Biochemist: The target is large ribosomal subunit protein mL49 from Agaricomycetes: MRPRGLLKNARALTTSSVAASSSAPLQLAYDVPRNSNGSLPVYTDIRNGGTRHLTLIRNVEGNATRLADDIQQTLFPADSSEAARLKIRVHQNRHLILSGGRWKHSVVEWLSTKGF

The starting antibody Fv is: VH: QVQLVQSGAEVKKPGSSVKVSCKASGGTASSYLVSWVRQAPGQGLEWMGWISRSDGKTNYAQKFQGRVIITADESSNTAYMELNSLKSEDTAVYYCAKMQPLKSSGSEVTYTTVLGIWGQGTMVTVSS VL: DIVLTQTPLSLPVSLGDQASISCRSSQSLLDSDGNTDLHWYLQKPGQSPKLLIYKVSNRFSGVPDRFSGSGSGTDFTLKISRVEAEDLGVYFCSQLDNDPRTTFGAGTKLELK

Predicted starting complex, target first:
């Protein structure tokens, strides 16, 4: 089983306009819907008086663990220090909590590259 | 499935250098960093440093700073550890290990990095 | 630098005994994100170390359930509920910091009386 859990990406199924772009997107087992402001749901959460920085991906639909797996494997080069510092926790199969660095910009860019 | 195969045992004189190789073979397991760890006879494990293959960045334990050089050759999937100005106390088995991501299966899924794949070790004996 | 202190350094046992090994850190291993990267390795005679427990209490694949890990902050424990011959060897605790750098404890040798 895969893709937005459904093998159906609503944007990929509606017409050829987007789904027929120059690079064929992978069928994904998850979706990351934009928030009510039209932005990707990626937030910075700062705790412990500014010493704990978290990057949150909220309201993931479908298989949030597969999203975490893909990020763990491809956000940074596998043998980089960034990849070694990256820590991901999947909360309630709906939210990803990333730590070990300040990852918001990288995550937003990565999601945009995937077509979100 | 990934295996780390190290170069053979070496006998060295004090004041010389040794360069141990660690070749990754099999599989396609990703690695964040390659670490080197040594173990003197009858002693514990001592972390020496790591190399990031993507940018060549290294980090050395303070004890070895200035004597250790860790390098990598991406074309051959081989990492190297060179230790200079050898002394008798450098007699040890030298291991390479891949830093490997692991997914935990608790109440929430998490990811961490461990030394999950170790080479067979290379005995380096320093004696006059 | 973080120092990991293991006790005891040698633990003589009979087969079937329960064994308990302590690892104490010079500073808290609880990261700002609520994670603790404290791991246990077993090195059997003549072999390379192998991962046993990761993130305090998670058994690595193939590790029997007689092994358990626990602890928080600075104090951690590895327990073996019924020691078998294959469990003999040296146990190392280890931590990975955010640089990332690795620290090992001095090891605890589990051996027959």
């Amino acid at each position: 089983m895969r893709p937005r859990g459904l093998l159906k990406n609503a944007r990929a199924l509606t017409t050829s306009s987007v789904a027929a772009s120059s690079s064929a997107p992978l069928q994904l087992a998850y979706d990351v819907p934009r928030n009510s402001n039209g932005s990707l749901p990626v937030y910075t959460d700062i705790r412990n008086g500014g010493t704990r920085h978290l990057t949150l991906i909220r309201n993931v639909e479908g298989n949030a663990t597969r999203l975490a797996d893909d990020i763990q494997q491809t956000l940074f080069p596998a043998d980089s220090s960034e990849a070694a510092r990256l820590k991901i926790r999947v909360h309630q199969n709906r939210h990803l909590i990333l730590s070990g660095g300040r990852w918001k910009h990288s995550v937003v860019e990565w999601l945009s590259t995937k077509g979100f | 499935q990934v295996q780390l195969v190290q170069s053979g045992a070496e006998v060295k004189k004090p004041g010389s250098s040794v360069k141990v190789s660690c070749k990754a073979s099999g599989g396609t397991a990703s690695s964040y960093l390659v670490s080197w760890v040594r173990q003197a006879p009858g002693q514990g494990l001592e972390w020496m440093g790591w190399i990031s293959r993507s940018d060549g960045k290294t980090n050395y334990a303070q004890k070895f700073q200035g004597r250790v050089i860790i390098t990598a050759d991406e074309s051959s999937n081989t990492a190297y550890m060179e230790l200079n100005s050898l002394k008798s106390e450098d007699t040890a088995v030298y291991y390479c290990a891949k830093m490997q991501p692991l997914k935990s299966s608790g109440s929430e899924v998490t990811y961490t990095t461990v030394l999950g794949i170790w080479g067979q070790g290379t005995m380096v004996t320093v004696s006059s | 630098d973080i120092v990991l202190t293991q006790t005891p350094l040698s633990l003589p046992v009979s087969l079937g005994d329960q064994a308990s090994i302590s690892c104490r850190s010079s500073q808290s291993l609880l990261d700002s994100d609520g994670n603790t990267d404290l791991h246990w390795y077993l090195q059997k005679p003549g072999q390379s170390p192998k991962l046993l427990i990761y993130k305090v209490s998670n058994r690595f694949s193939g590790v029997p359930d007689r092994f358990s890990g626990s602890g928080s902050g600075t104090d951690f424990t590895l327990k073996i509920s019924r020691v078998e011959a294959e469990d003999l060897g040296v146990y190392f605790c280890s931590q990975l910091d955010n640089d990332p750098r690795t620290t090992f404890g001095a090891g605890t040798k589990l051996e027959l009386k």

Where is the site?

Structural biologist: It spans target helices around Asp69 and Ala84, the loop containing Asp79, and strands bearing Arg52, Lys87 and Arg89. Antibody residues carry H: or L: and are numbered sequentially along each chain; unprefixed residues are the target's. All structures and outcomes here are computed, with none checked by experiment.

Biochemist: What does H:Leu33 to Phe do in CDR-H1?

Structural biologist: Predicted affinity decreases. Neither the starting design nor this variant settles into a reliable pose, so contacts cannot explain why.

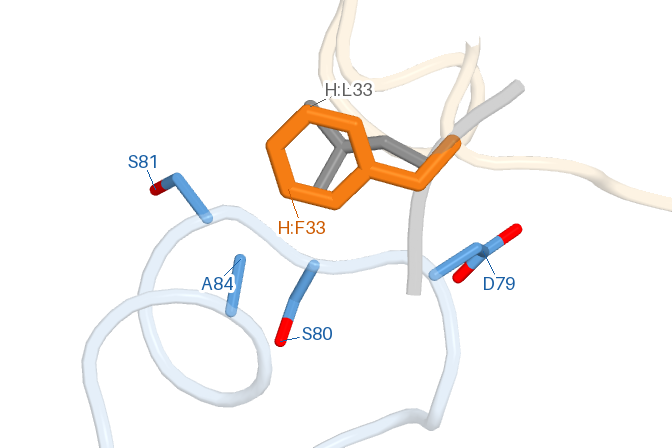
H:Leu33 to Phe near Asp79, Ser81 and Ala84, with the old side chain gray, the new one orange and target residues blue. The close-ups each come from a single predicted structure, whose polar contacts are dashed; some don't hold up in repeat predictions, and the text doesn't count them.

Biochemist: And H:Tyr32 to Phe in CDR-H1, with H:Tyr111 to Leu in CDR-H3?

Structural biologist: The pair lowers predicted affinity. Each removes a hydroxyl, but the pose stays uncertain and their effects cannot be separated.

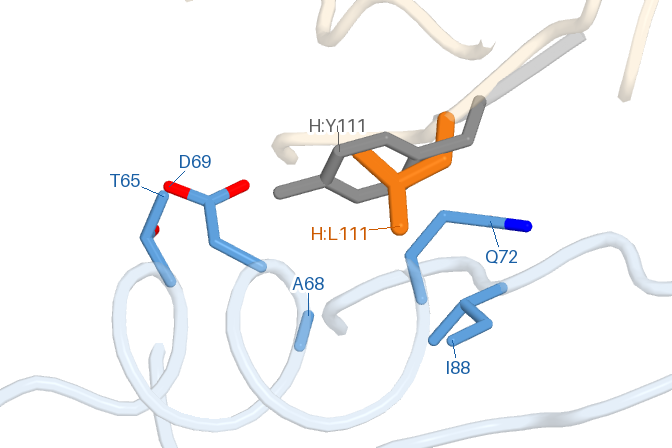
H:Tyr111 to Leu near Asp69, Gln72 and Ile88.

Biochemist: What about H:Tyr111 to Thr alone?

Structural biologist: Again, predicted affinity decreases. The aromatic ring may matter, though there is no dependable pose to show it.

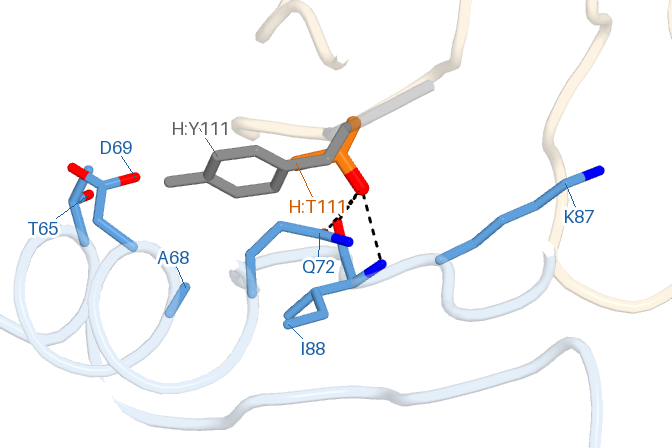
H:Tyr111 to Thr near Asp69, Gln72 and Ile88.

Biochemist: How does L:Asn35 to Phe fare in CDR-L1?

Structural biologist: Predicted affinity increases greatly, making this the best design so far. A credible pose emerges, with the ring against Lys87, Ile88 and Arg89. Lysine and arginine have long hydrocarbon stems, which probably suit a nonpolar ring better than a small amide.

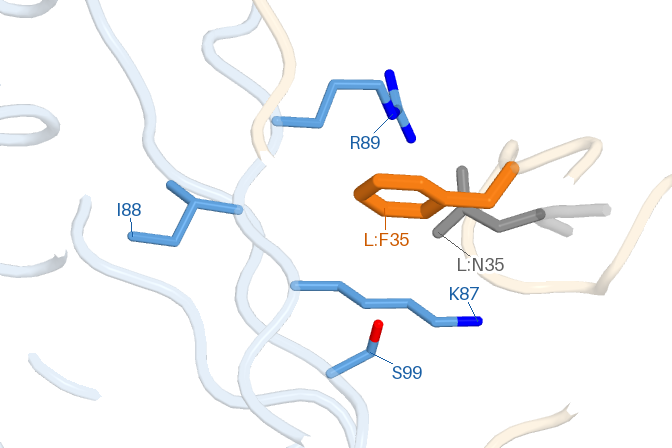
L:Asn35 to Phe beside Lys87, Ile88 and Arg89.

Biochemist: From there, H:Ser52 to Asn in CDR-H2?

Structural biologist: That step brings a large decrease in predicted affinity. The serine hydrogen-bonds to the backbone of Asp79 and Ser81 and nestles against Ser80 and Ser81. With asparagine the pose becomes unreliable, perhaps because the larger group cannot fit so close.

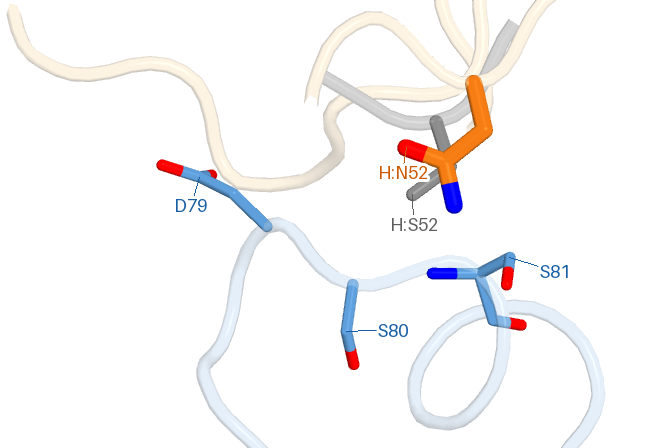
H:Ser52 to Asn beside Asp79, Ser80 and Ser81.

Biochemist: And H:Thr28 to Ser in CDR-H1?

Structural biologist: Predicted affinity is essentially unchanged. Neither residue keeps in touch with the target. Elsewhere, H:Leu33 and L:Asp37 gain packing while H:Lys57 loses a salt bridge to Glu82. The threonine stays.

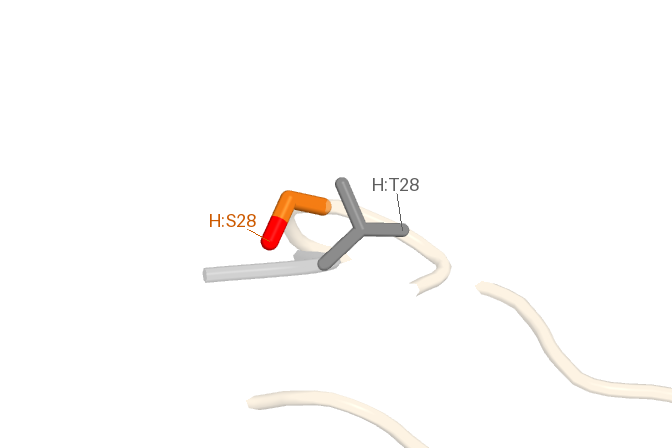
H:Thr28 to Ser, with the old binder laid onto the new pose and no target residue close enough to draw.

Biochemist: What about H:Leu33 to Ile, with L:Asn98 to His in CDR-L3?

Structural biologist: Together they increase predicted affinity, and both are kept. Leucine rests on Ser81 and Ala84, whereas isoleucine, branching nearer its backbone, meets Asp79. The asparagine hydrogen-bonds to Lys87 and touches Gly100; histidine instead lies against Arg52 and hydrogen-bonds to it. Either change could be responsible.

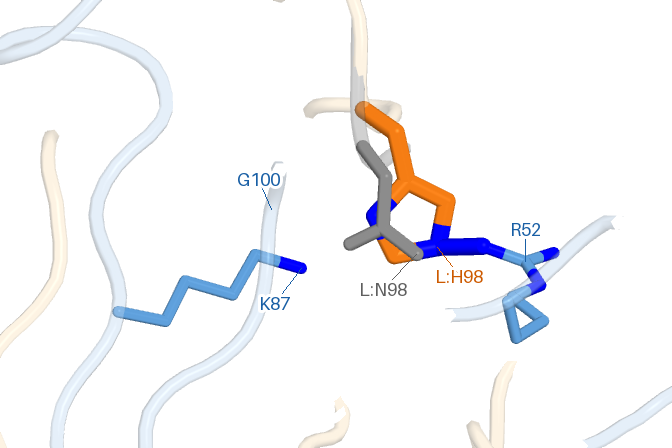
L:Asn98 to His near Arg52, Lys87 and Gly100.

Biochemist: What happens with L:Phe35 to Tyr?

Structural biologist: Predicted affinity decreases sharply. Tyrosine gains hydrogen bonds to the backbone of Ile88 and Arg89 but stops packing against Ile88. H:Tyr32, H:Pro101 and L:Ser32 also lose contacts. Accommodating the hydroxyl may shift the antibody, at a cost those bonds do not repay.

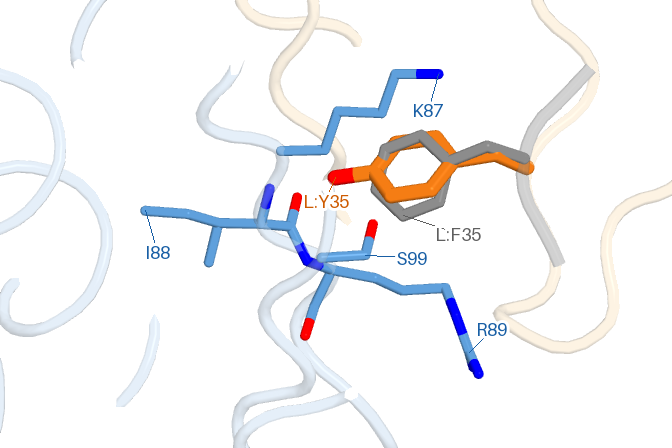
L:Phe35 to Tyr beside Lys87, Ile88 and Arg89.

Biochemist: And H:Pro101 to Asn in CDR-H3?

Structural biologist: There is a steep decrease in predicted affinity. Both residues touch Gln72, but H:Ser31 and H:Arg53 lose their bonds to Asp79, and H:Tyr32 leaves Ala78. Proline's rigidity probably helps hold the neighboring loops in place.

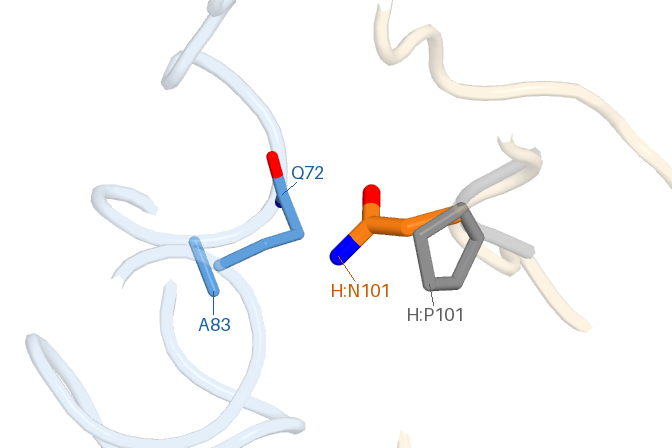
H:Pro101 to Asn near Gln72 and Ala83.

Biochemist: How about H:Arg53 to Lys in CDR-H2?

Structural biologist: Predicted affinity decreases. Arginine forms a salt bridge with Asp79, while lysine merely rests against it. The charge is the same, so arginine's reach and broad guanidinium group may be what counts.

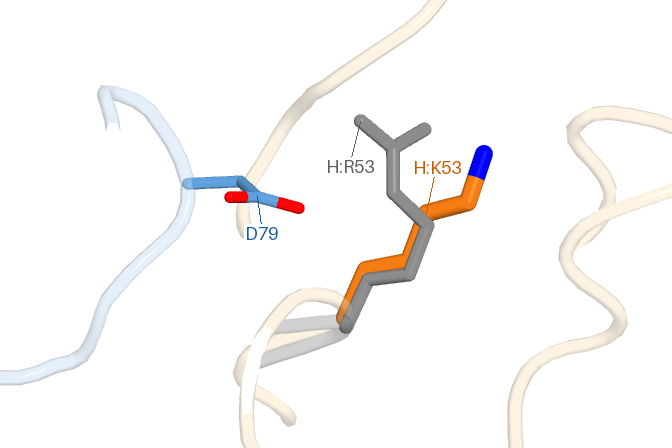
H:Arg53 to Lys beside Asp79.

Biochemist: And H:Thr110 to Asn in CDR-H3, with L:Ser32 to Trp in CDR-L1?

Structural biologist: This step decreases predicted affinity substantially. Beforehand, the threonine lies against Arg89 and the serine against Arg47; afterward, no trustworthy pose remains. Tryptophan may crowd the site, or asparagine may pack poorly, but neither is tried alone.

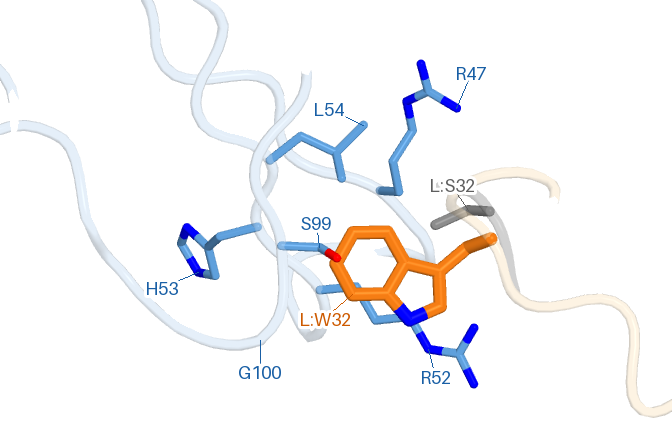
L:Ser32 to Trp near Arg47, Arg52 and Leu54.

Biochemist: What does L:Gly34 to Ala do in CDR-L1?

Structural biologist: It causes a large decrease in predicted affinity. Both residues only graze Arg89, so local contacts explain little. Some packing is gained elsewhere, but H:Ser31, H:Ile33 and H:Arg53 all let go of Asp79. Glycine may allow a loop shape that seats the whole antibody.

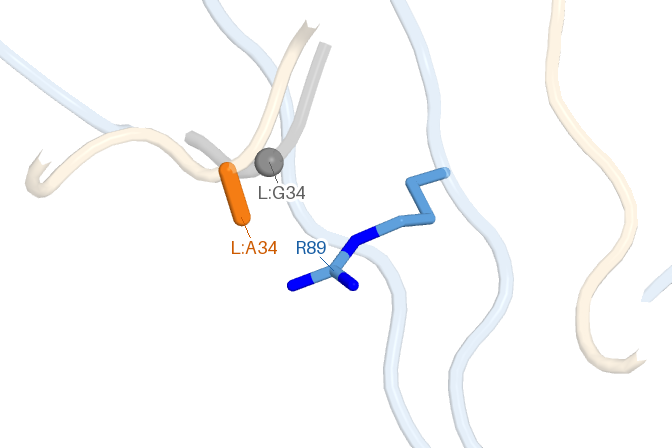
L:Gly34 to Ala near Arg89.

Biochemist: And H:Glu108 to Asp in CDR-H3?

Structural biologist: Predicted affinity increases, and the change is carried forward. Aspartate keeps the salt bridge to Arg89 and hydrogen bond to His91, and adds packing on Val90, so the shorter side chain may draw the loop closer. Elsewhere, contacts form with Pro77, Ser80 and Ala84, while some with Thr65 and the Asp69 backbone disappear, as does the L:His98 hydrogen bond to Arg52.

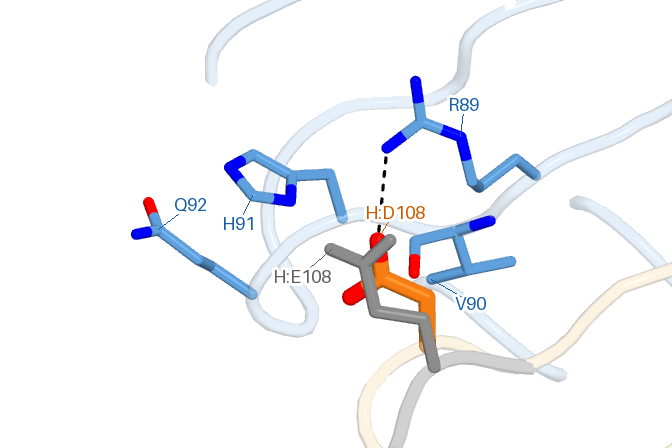
H:Glu108 to Asp beside Arg89, Val90 and His91.

Biochemist: What about H:Thr113 to Pro in the same loop?

Structural biologist: Predicted affinity decreases markedly. Threonine hydrogen-bonds to the Ala84 backbone; proline still touches Ala84 but has no donor to offer. Packing also rearranges around Ala78 to Ser81. The missing bond or a stiffer loop could account for the loss.

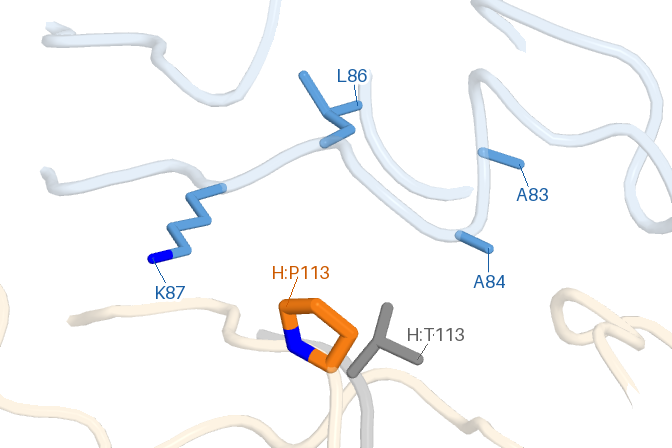
H:Thr113 to Pro near Ala84 and Leu86.

Biochemist: Which design comes out best overall?

Structural biologist: The one combining L:Asn35 to Phe, H:Leu33 to Ile, L:Asn98 to His and H:Glu108 to Asp. Its modelled interface is confident, and its predicted affinity is far above the start's.

Its sequence is: VH: QVQLVQSGAEVKKPGSSVKVSCKASGGTASSYIVSWVRQAPGQGLEWMGWISRSDGKTNYAQKFQGRVIITADESSNTAYMELNSLKSEDTAVYYCAKMQPLKSSGSDVTYTTVLGIWGQGTMVTVSS VL: DIVLTQTPLSLPVSLGDQASISCRSSQSLLDSDGFTDLHWYLQKPGQSPKLLIYKVSNRFSGVPDRFSGSGSGTDFTLKISRVEAEDLGVYFCSQLDHDPRTTFGAGTKLELK

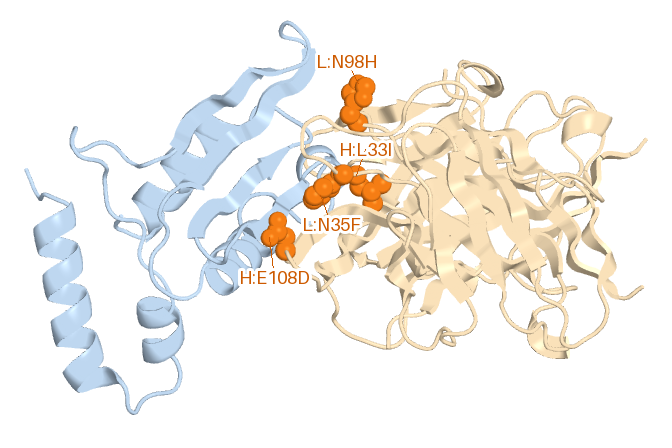
The final complex, with the target pale blue, the binder pale orange and side chains that differ from the start as orange spheres.

Biochemist: So what does this target want from a binder?

Structural biologist: The predictions favor a nonpolar ring at L:35 against Lys87 to Arg89, with acids nearby: a short one at H:108 for Arg89, and L:Asp31 and L:Asp37 for Lys87. H:Tyr111 spans Asp69, Gln72 and Ile88, while H:Lys103 pairs with Asp69. Small hydroxyl side chains at H:52 and H:113 suit the target backbone from Asp79 to Ala84. Arginine is preferred at H:53, although its salt bridge is not seen in the final pose.

The predictions also favor keeping H:Pro101 and L:Gly34, probably for loop shape. They argue against a hydroxyl on the L:35 ring, extra bulk at H:52 and proline at H:113.